# Redesigning a nanobody against a STAS domain

The target is a STAS domain-containing protein from Thiomicrospira: MSSQVTLPENLTIHHINDHFAELKQSILSENENLVFDAGQIDSIDTSGLQMLLALVENLKSREVSFNWQNVNSTLKDNALNIGLVSQLQLQ

The starting binder is a nanobody: QVQLQESGGGLVQAGGSLRLSCAASGSLSNVFNSGWYRQAPGKQREFVAISSSERTEYAGSVKGRFTISRDNAKNTVYLQMNSLEPEDTAVYYCNVLDEEGLYWGQGTQVTVSA

This is the structural model for those sequences.
Amino acid sequence: MSSQVTLPENLTIHHINDHFAELKQSILSENENLVFDAGQIDSIDTSGLQMLLALVENLKSREVSFNWQNVNSTLKDNALNIGLVSQLQLQ
Amino acid sequence: QVQLQESGGGLVQAGGSLRLSCAASGSLSNVFNSGWYRQAPGKQREFVAISSSERTEYAGSVKGRFTISRDNAKNTVYLQMNSLEPEDTAVYYCNVLDEEGLYWGQGTQVTVSA
């Protein structure tokens, strides 16, 4: 059974520290499968991408499967610009 | 509050090398990842390198020339820059994401003369 984590609209430097604790807590409760819903993302910068990398690496270290839904060009293009598409599994 | 400070910048001739350091002024919690970015005059800040427990990635323009590393005992992140080119001229910034959040440094100037 998959659980869904909806990412917030603004994943930027002025918002990231407000979101990081909540998102960490959401993924720590999952032991099997998780789906990131990226449909709400309106803006993301390098701090947001570094946060996503930390979340994804936590899931991998606990062998929790994850995938993405509603990936938009904002997320994908920014991940490509800093070389994180493969690490985030956004292919 | 943890503060990051870059050092090791300066003026160097093309083909030369520099090693940048990024030191924390306080205690870092569990560090998840760290990165280096740069901003040339009139340009947006661009990605240079990132290091996590699982992977290291580099911008295509620096791959093979730059190496990011970390000394956990000193809470210091490094960027070894070899074969420098004039196009590498920029202010270089480090950041660190730890258990408490994301921290940025103040930047160090790197100038590569032809």
């Amino acid at each position: 059974m998959s659980s869904q984590v909806t990412l917030p609209e603004n994943l930027t430097i002025h918002h990231i520290n407000d979101h990081f604790a909540e998102l960490k807590q959401s993924i720590l409760s999952e032991n099997e499968n998780l789906v990131f819903d990226a449909g709400q993302i309106d803006s993301i910068d390098t701090s947001g991408l570094q946060m996503l990398l930390a979340l994804v690496e936590n899931l991998k270290s606990r062998e929790v499967s994850f995938n993405w839904q509603n990936v938009n060009s904002t997320l994908k293009d920014n991940a490509l610009n800093i070389g994180l598409v493969s690490q985030l599994q956004l292919q | 509050q943890v503060q990051l400070q870059e050092s090791g910048g300066g003026l160097v001739q093309a083909g030369g090398s520099l090693r940048l350091s990024c030191a924390a002024s306080g205690s870092l919690s569990n560090v998840f990842n760290s990165g280096w970015y740069r901003q040339a005059p009139g340009k947006q800040r661009e990605f240079v390198a990132i290091s996590s427990s699982e992977r290291t990635e580099y911008a295509g323009s620096v791959k093979g020339r730059f190496t990011i590393s970390r000394d956990n005992a000193k809470n210091t992140v490094y960027l070894q820059m070899n074969s420098l080119e004039p196009e590498d001229t920029a202010v270089y910034y480090c950041n660190v994401l730890d258990e408490e959040g994301l921290y940025w440094g103040q930047g160090t100037q790197v100038t590569v003369s032809a």

The site is mostly helical. It offers the hydrophobic side chains of the target's Phe20, Leu53, Ile82 and Leu84 alongside polar Asn17, Lys24, Gln50, Glu57 and Gln87. Numbering runs sequentially along each chain, not by an antibody scheme.

All structures and changes in binding described here are predictions, not measurements. Each mutant is built on and compared with the baseline, the best design so far. Edited residues always belong to the binder, and the residues they touch to the target.

## Around the target's Gln50 and Lys24

The first mutant has glutamine in place of CDR1's Asn33, which packs against Gln50 and hydrogen-bonds to its side chain and backbone. The edit is predicted to impair binding severely. Gln33 rests on Leu53 without those bonds, suggesting that the same amide on a longer arm overshoots its partner.

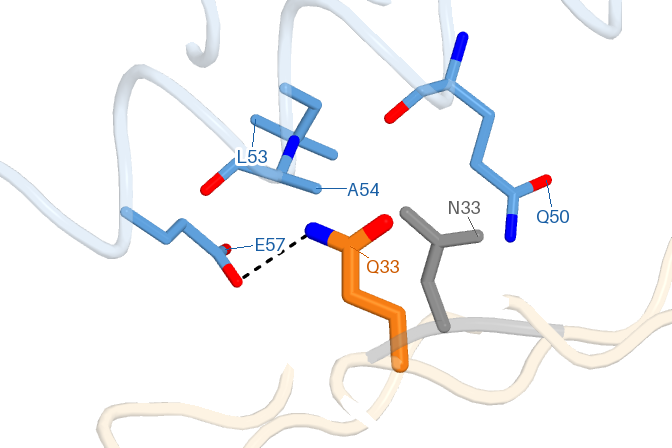
Glutamine in place of Asn33 near the target's Gln50 and Leu53, with the old side chain gray, the new one orange and target residues blue. In every panel, a dashed line is a polar contact in that particular model; the text counts only contacts that most of the models share.

Next come serine in place of Arg55, which lies against Gln87, and alanine in place of Leu97, which lies against Phe20. The pair is expected to hurt. Ser55 hydrogen-bonds to Gln87, but Ala97 only grazes Ala54, and the binder's Phe32 also leaves Phe20. Lost hydrophobic cover is a plausible cause.

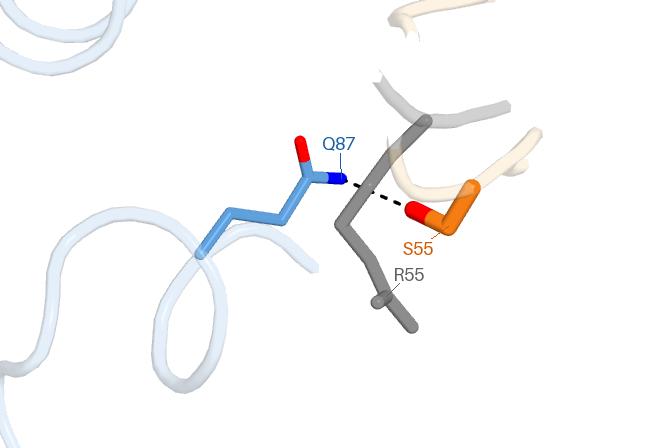
Serine in place of Arg55, beside the target's Gln87.

Another mutant combines leucine in place of Asn33, isoleucine in place of Gly35, asparagine in place of Ile50 and asparagine in place of Gly101. Asn33 bonds to Gln50, Ile50 covers Gln50, Leu53 and Leu84, and the glycines hardly reach the target. The result is computed to be highly unfavorable. No reliable binding arrangement emerges, so there are no contacts to interpret.

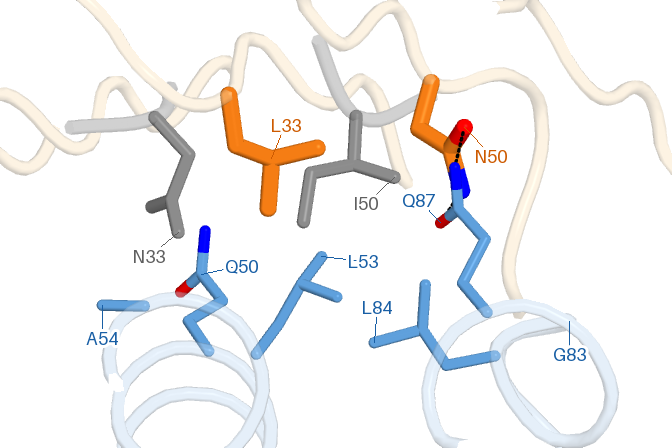
Leucine in place of Asn33 and asparagine in place of Ile50, near the target's Gln50, Leu53 and Leu84.

In CDR3, Glu99 holds Lys24 through a salt bridge and a backbone hydrogen bond. Valine in place of Glu99 is predicted to be neutral, and the baseline stands. The backbone bond survives; the salt bridge apparently adds little, as is common for exposed charges.

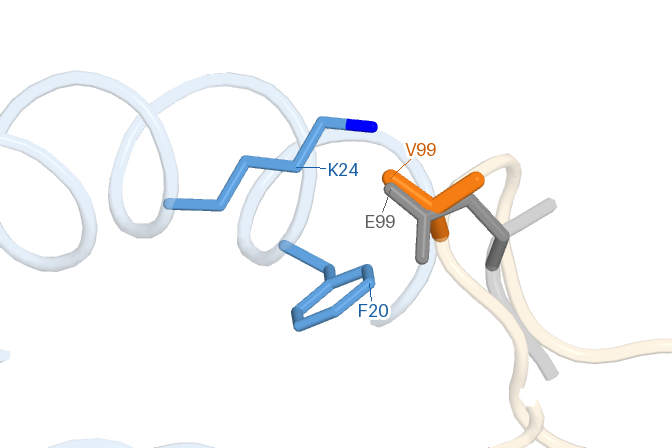
Valine in place of Glu99, near the target's Phe20 and Lys24.

## The Leu84 and Phe20 patches

Leucine in place of Arg55, the CDR2 residue against Gln87, is predicted to improve binding and becomes the baseline. Leu55 keeps that contact and adds Leu84, whose nonpolar surface probably suits a hydrocarbon better than a charged group.

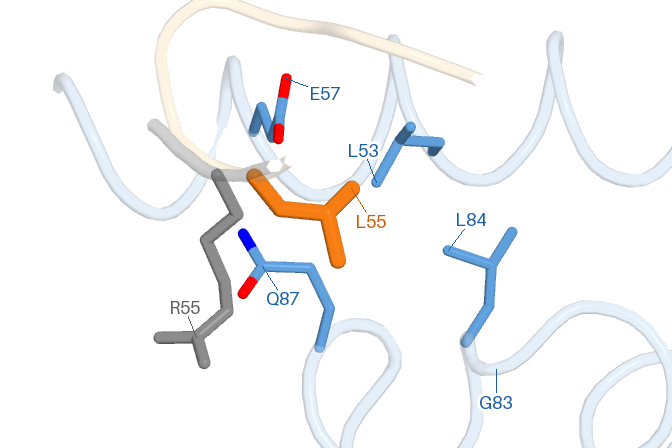
Leucine in place of Arg55, near the target's Leu84 and Gln87.

The next mutant has isoleucine in place of both Leu55 and Leu102. The former touches Leu84 and Gln87; the latter touches Ile16 and Ser47, with a backbone bond to Asn17. The modelled interface improves, and both edits are kept. Ile55 retains its partners, while Ile102 trades Ser47 for packing on Asn17 and Phe20, as the binder's Phe32 and Leu97 leave Phe20. Better fit at 102 is plausible, though neither edit is isolated.

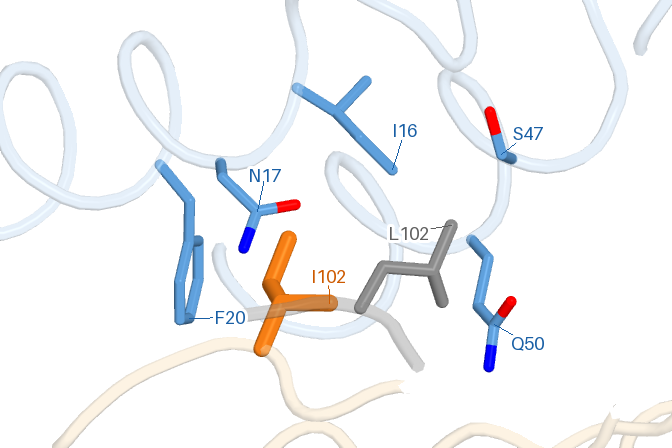
Isoleucine in place of Leu102, near the target's Ile16, Asn17 and Phe20.

Threonine in place of Ser34, which skims Gln50, is paired with phenylalanine in place of Leu97, now against Gln50, Met51 and Ala54. Predicted binding is essentially unchanged, and neither is kept. The ring adds Phe20, but the binder's Ile102 loses its backbone bond to Asn17, perhaps offsetting the gain.

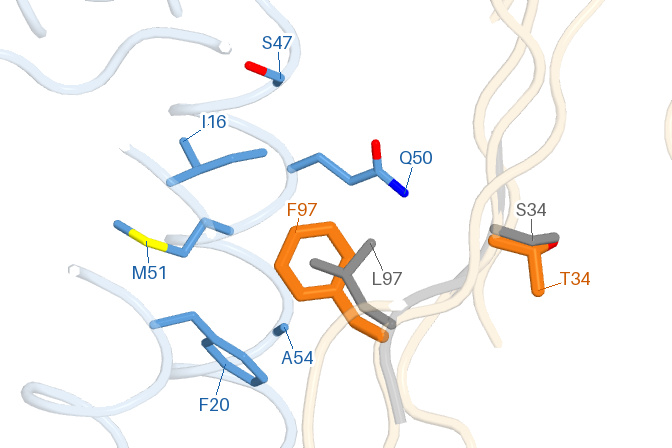
Phenylalanine in place of Leu97 and threonine in place of Ser34, near the target's Phe20, Gln50 and Met51.

Gly101 scarcely touches Phe20. Arginine in place of Gly101 is predicted to be neutral and is set aside. The long side chain likewise only brushes Phe20, so it seems to find no useful partner.

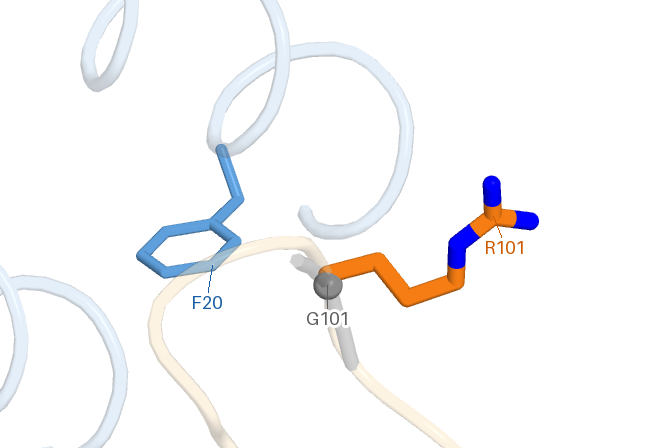
Arginine in place of Gly101, beside the target's Phe20.

## The face around the target's Ala54

Valine in place of Phe32, which spans Ala54, Glu57 and Asn58, comes with tyrosine in place of the peripheral Gly101. The modelled interface deteriorates sharply. Tyr101 reaches Asn17, but Val32 keeps only Ala54, and the binder's Tyr37 loses Ser47. Valine may be too short, although tyrosine could share the blame.

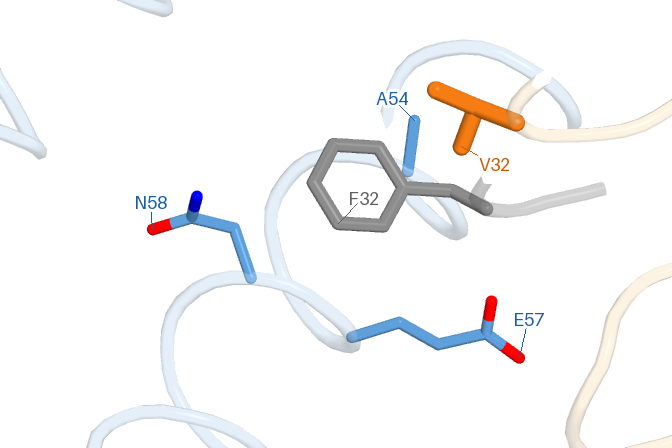
Valine in place of Phe32, near the target's Ala54, Glu57 and Asn58.

The following mutant has leucine in place of Phe32, arginine in place of Glu54, phenylalanine in place of Leu97 and leucine in place of Glu99. Phe32 and Leu97 share the surface around Ala54, Glu54 pairs with Lys60, and Glu99's backbone bonds to Lys24. The combination is predicted to be beneficial and becomes the baseline. Leu32 and Phe97 both reach Phe20, Leu99 adds Leu28, and Arg54 forms a salt bridge with the target's Glu57. Wider hydrophobic coverage and the new charge pair may both contribute.

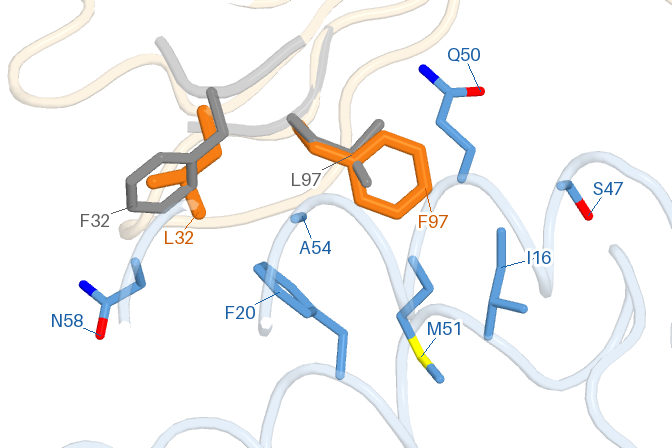
Phenylalanine in place of Leu97 and leucine in place of Phe32, around the target's Phe20, Met51 and Ala54.

Aspartate in place of both Leu32 and Leu99 is then combined with tryptophan in place of Asp98 and glutamine in place of Gly101. Leu32 covers Phe20, Ala54 and Asn58, Leu99 covers Leu28, and the others are marginal. This is expected to hurt. Asp32 gains a salt bridge to Lys24, but the edited residues no longer pack on Phe20 or Leu28, and Trp98 finds no stable partner. Charge seems a poor substitute for that packing.

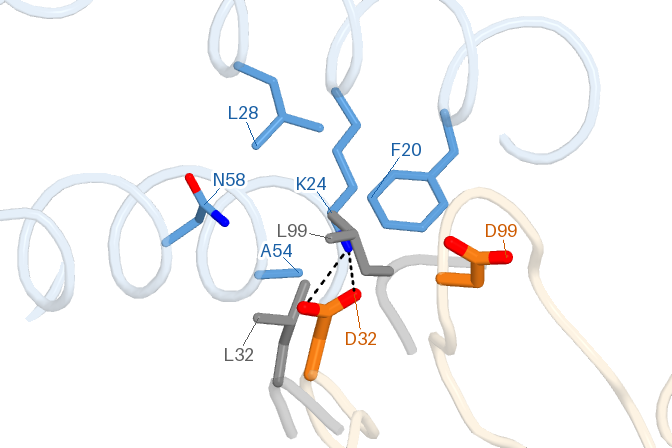
Aspartate in place of Leu32 and Leu99, near the target's Phe20, Lys24 and Leu28.

## From the target's Gln50 to Ile16 and Leu84

Around Gln50, one mutant has serine in place of Gly35, a slight contact; leucine in place of Ile50, a packing partner; and histidine in place of Asn95, a hydrogen-bond partner. It also has valine in place of Ile102, which covers Ile16, Asn17 and Phe20. The set is predicted to be strongly deleterious. Ser35 and His95 both bond to Gln50 and Leu50 adds Leu84, yet Val102 loses Ile16 and the binder's Tyr37 loses its bond to Thr46. Crowding around Gln50 is one possible explanation.

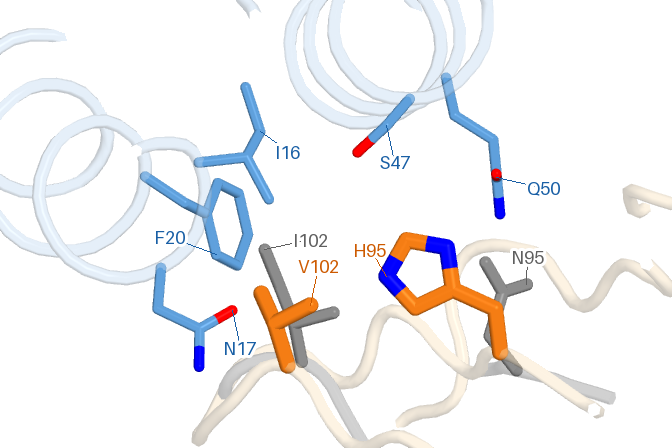
Valine in place of Ile102 and histidine in place of Asn95, near the target's Ile16, Phe20 and Gln50.

Aspartate in place of Ser53, which grazes the target's Glu57, accompanies leucine in place of Ile102, on the Phe20 patch. Binding is predicted to suffer greatly. Leu102 keeps the same partners, while Asp53 makes no lasting contact and the binder's Leu32 leaves Phe20. Repulsion between Asp53 and the target's Glu57 may contribute.

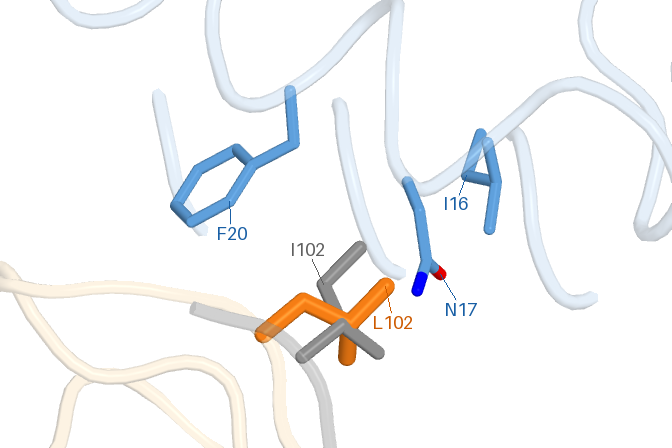
Leucine in place of Ile102, against the target's Ile16, Asn17 and Phe20.

Next are glutamate in place of Ser34, leucine in place of Ile55, isoleucine in place of the binder's Glu57 and lysine in place of Ile102. The originals respectively skim Gln50, cover Leu84 and Gln87, touch Gly83, and cover the Phe20 patch. The outcome is computed to be unfavorable. Leu55 adds Leu53 and Ile57 reaches Ile82 and Leu84, but Lys102 exchanges its packing for hydrogen bonds to Ser47 and Gln50, probably a poor trade.

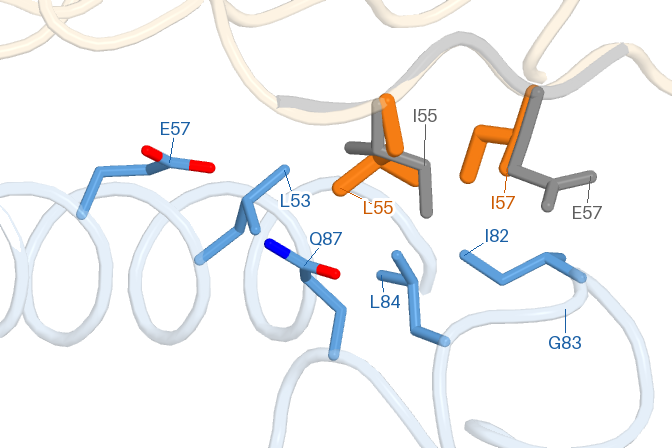
Leucine in place of Ile55 and isoleucine in place of the binder's Glu57, near the target's Leu53, Ile82 and Leu84.

## Phe20 and the rim of the site

Phenylalanine in place of Leu32, which touches Phe20, Ala54 and Asn58, is predicted to impair binding. The ring keeps these partners, while the binder's Glu100 loses its backbone bond to Lys24. This single edit shows that leucine is favored in this baseline, though the contacts do not clearly say why.

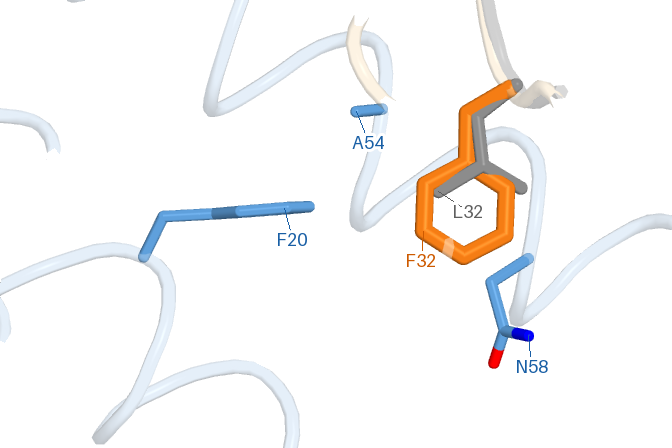
Phenylalanine in place of Leu32, against the target's Phe20, Ala54 and Asn58.

Leucine in place of Phe97, which spans Phe20, Gln50, Met51 and Ala54, is joined by asparagine in place of Glu100, whose backbone bonds to Lys24. The modelled interface deteriorates markedly. Leu97 retains only Phe20, Asn100 loses the bond, and the binder's Tyr37 loses its bonds to the backbone of Thr46 and Ser47. Leucine served in earlier baselines, so any need for the ring probably depends on its neighbors.

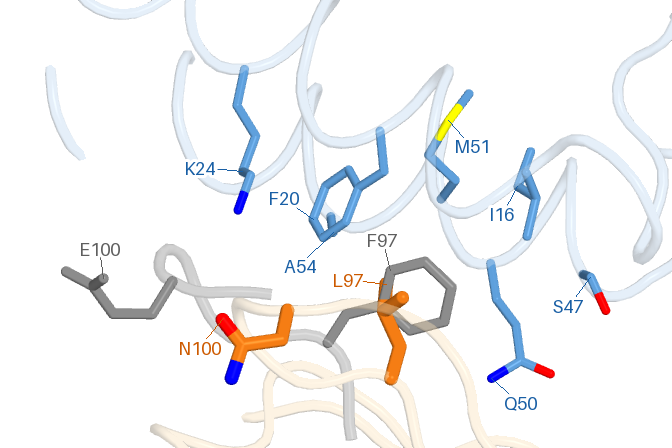
Leucine in place of Phe97 and asparagine in place of Glu100, near the target's Phe20, Lys24 and Met51.

Tyrosine in place of Arg54, which touches Lys60 and pairs with the target's Glu57, comes with leucine in place of Ile102, on the Phe20 patch. Together they are predicted to be deleterious. Tyr54 packs on the target's Glu57 without a salt bridge, and both Leu102 and the binder's Leu32 miss Phe20. Either loss could matter.

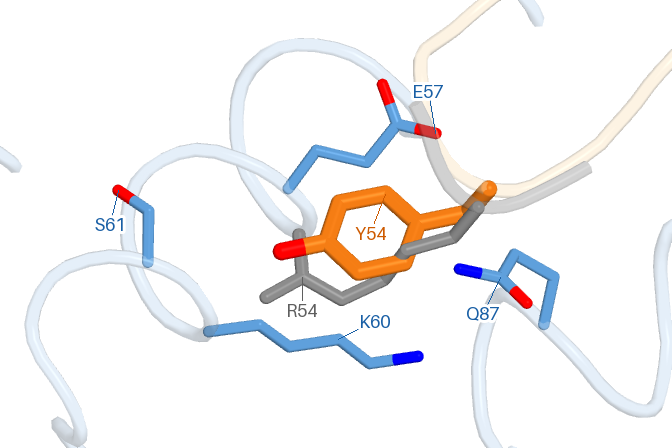
Tyrosine in place of Arg54, near the target's Glu57 and Lys60.

Alanine in place of Leu32, a partner of Phe20, Ala54 and Asn58, is combined with leucine in place of Asn33, which bonds to Gln50. This is expected to hurt badly. Ala32 has no consistent contact, and Leu33 packs on Gln50, Leu53 and Ala54 but cannot hydrogen-bond through its side chain. Added packing apparently fails to repay these losses.

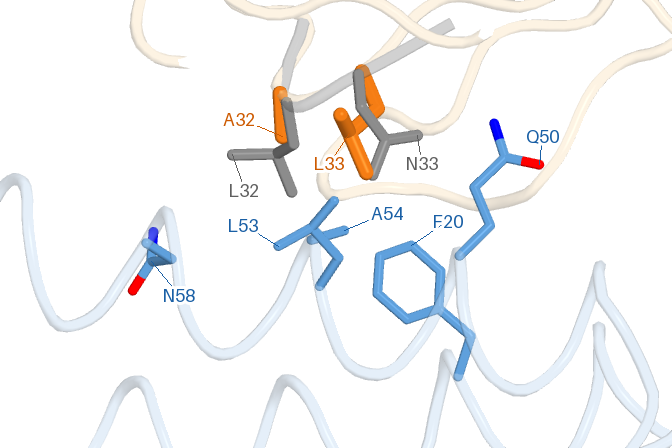
Leucine in place of Asn33 and alanine in place of Leu32, near the target's Phe20, Gln50 and Ala54.

Histidine in place of Ser34, at the edge of Gln50, is paired with asparagine in place of the binder's Glu57, against Gly83. The pair is predicted to be neutral, leaving the baseline unchanged. His34 stays marginal, and Asn57 bonds to the backbone of Ile82 and Gly83, perhaps merely replacing bonds to water.

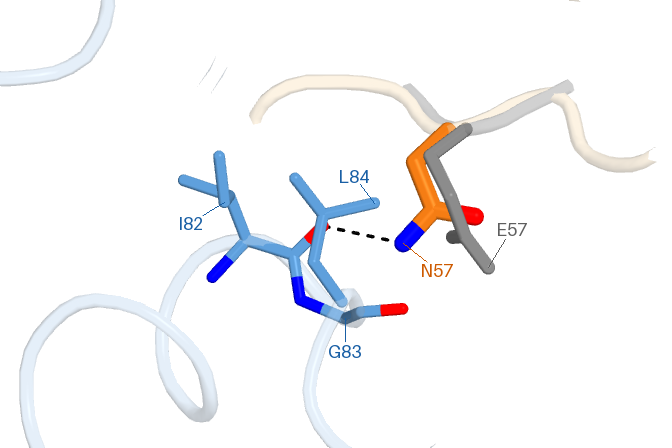
Asparagine in place of the binder's Glu57, near the target's Ile82 and Gly83.

## What the target asks of a binder

The best design carries Leu32, Arg54, Ile55, Phe97, Leu99 and Ile102. Its interface is modelled with confidence, and it is predicted to bind far better than the starting nanobody.

Its sequence is: QVQLQESGGGLVQAGGSLRLSCAASGSLSNVLNSGWYRQAPGKQREFVAISSSRITEYAGSVKGRFTISRDNAKNTVYLQMNSLEPEDTAVYYCNVFDLEGIYWGQGTQVTVSA

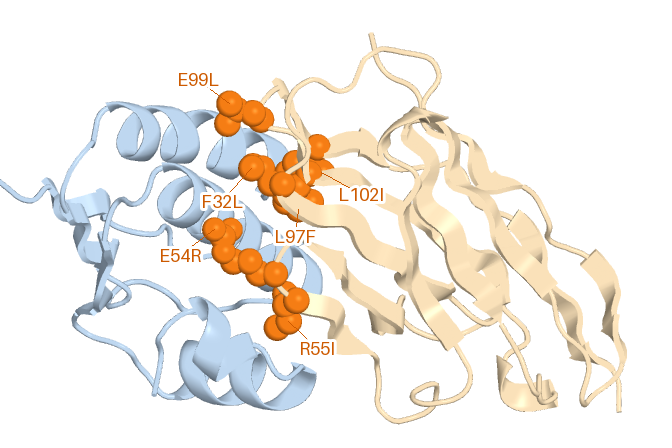
The final complex, with the target pale blue, the binder pale orange and side chains that differ from the start as orange spheres.

The predictions favor a precise polar center surrounded by hydrophobic packing. The binder's Asn33, Tyr37 and Asn95 hydrogen-bond to the target's Gln50, with the binder's Ile50 packed alongside. Asn33 seems especially hard to replace, since every mutant lacking it fares far worse.

Around the target's Phe20, the favored binder residues are leucine at 32, phenylalanine at 97 and isoleucine at 102, although only the first is tested alone. Position 55 favors leucine or isoleucine against the target's Leu84. Arg54 opposite the target's Glu57 and Leu99 against its Leu28 fit well, with less direct support. Binder positions 34 and 101 offer little contact to exploit.

The predictions discourage small or charged side chains on the hydrophobic patches, extra negative charge near the target's Glu57, and hydrogen bonds gained at the expense of packing.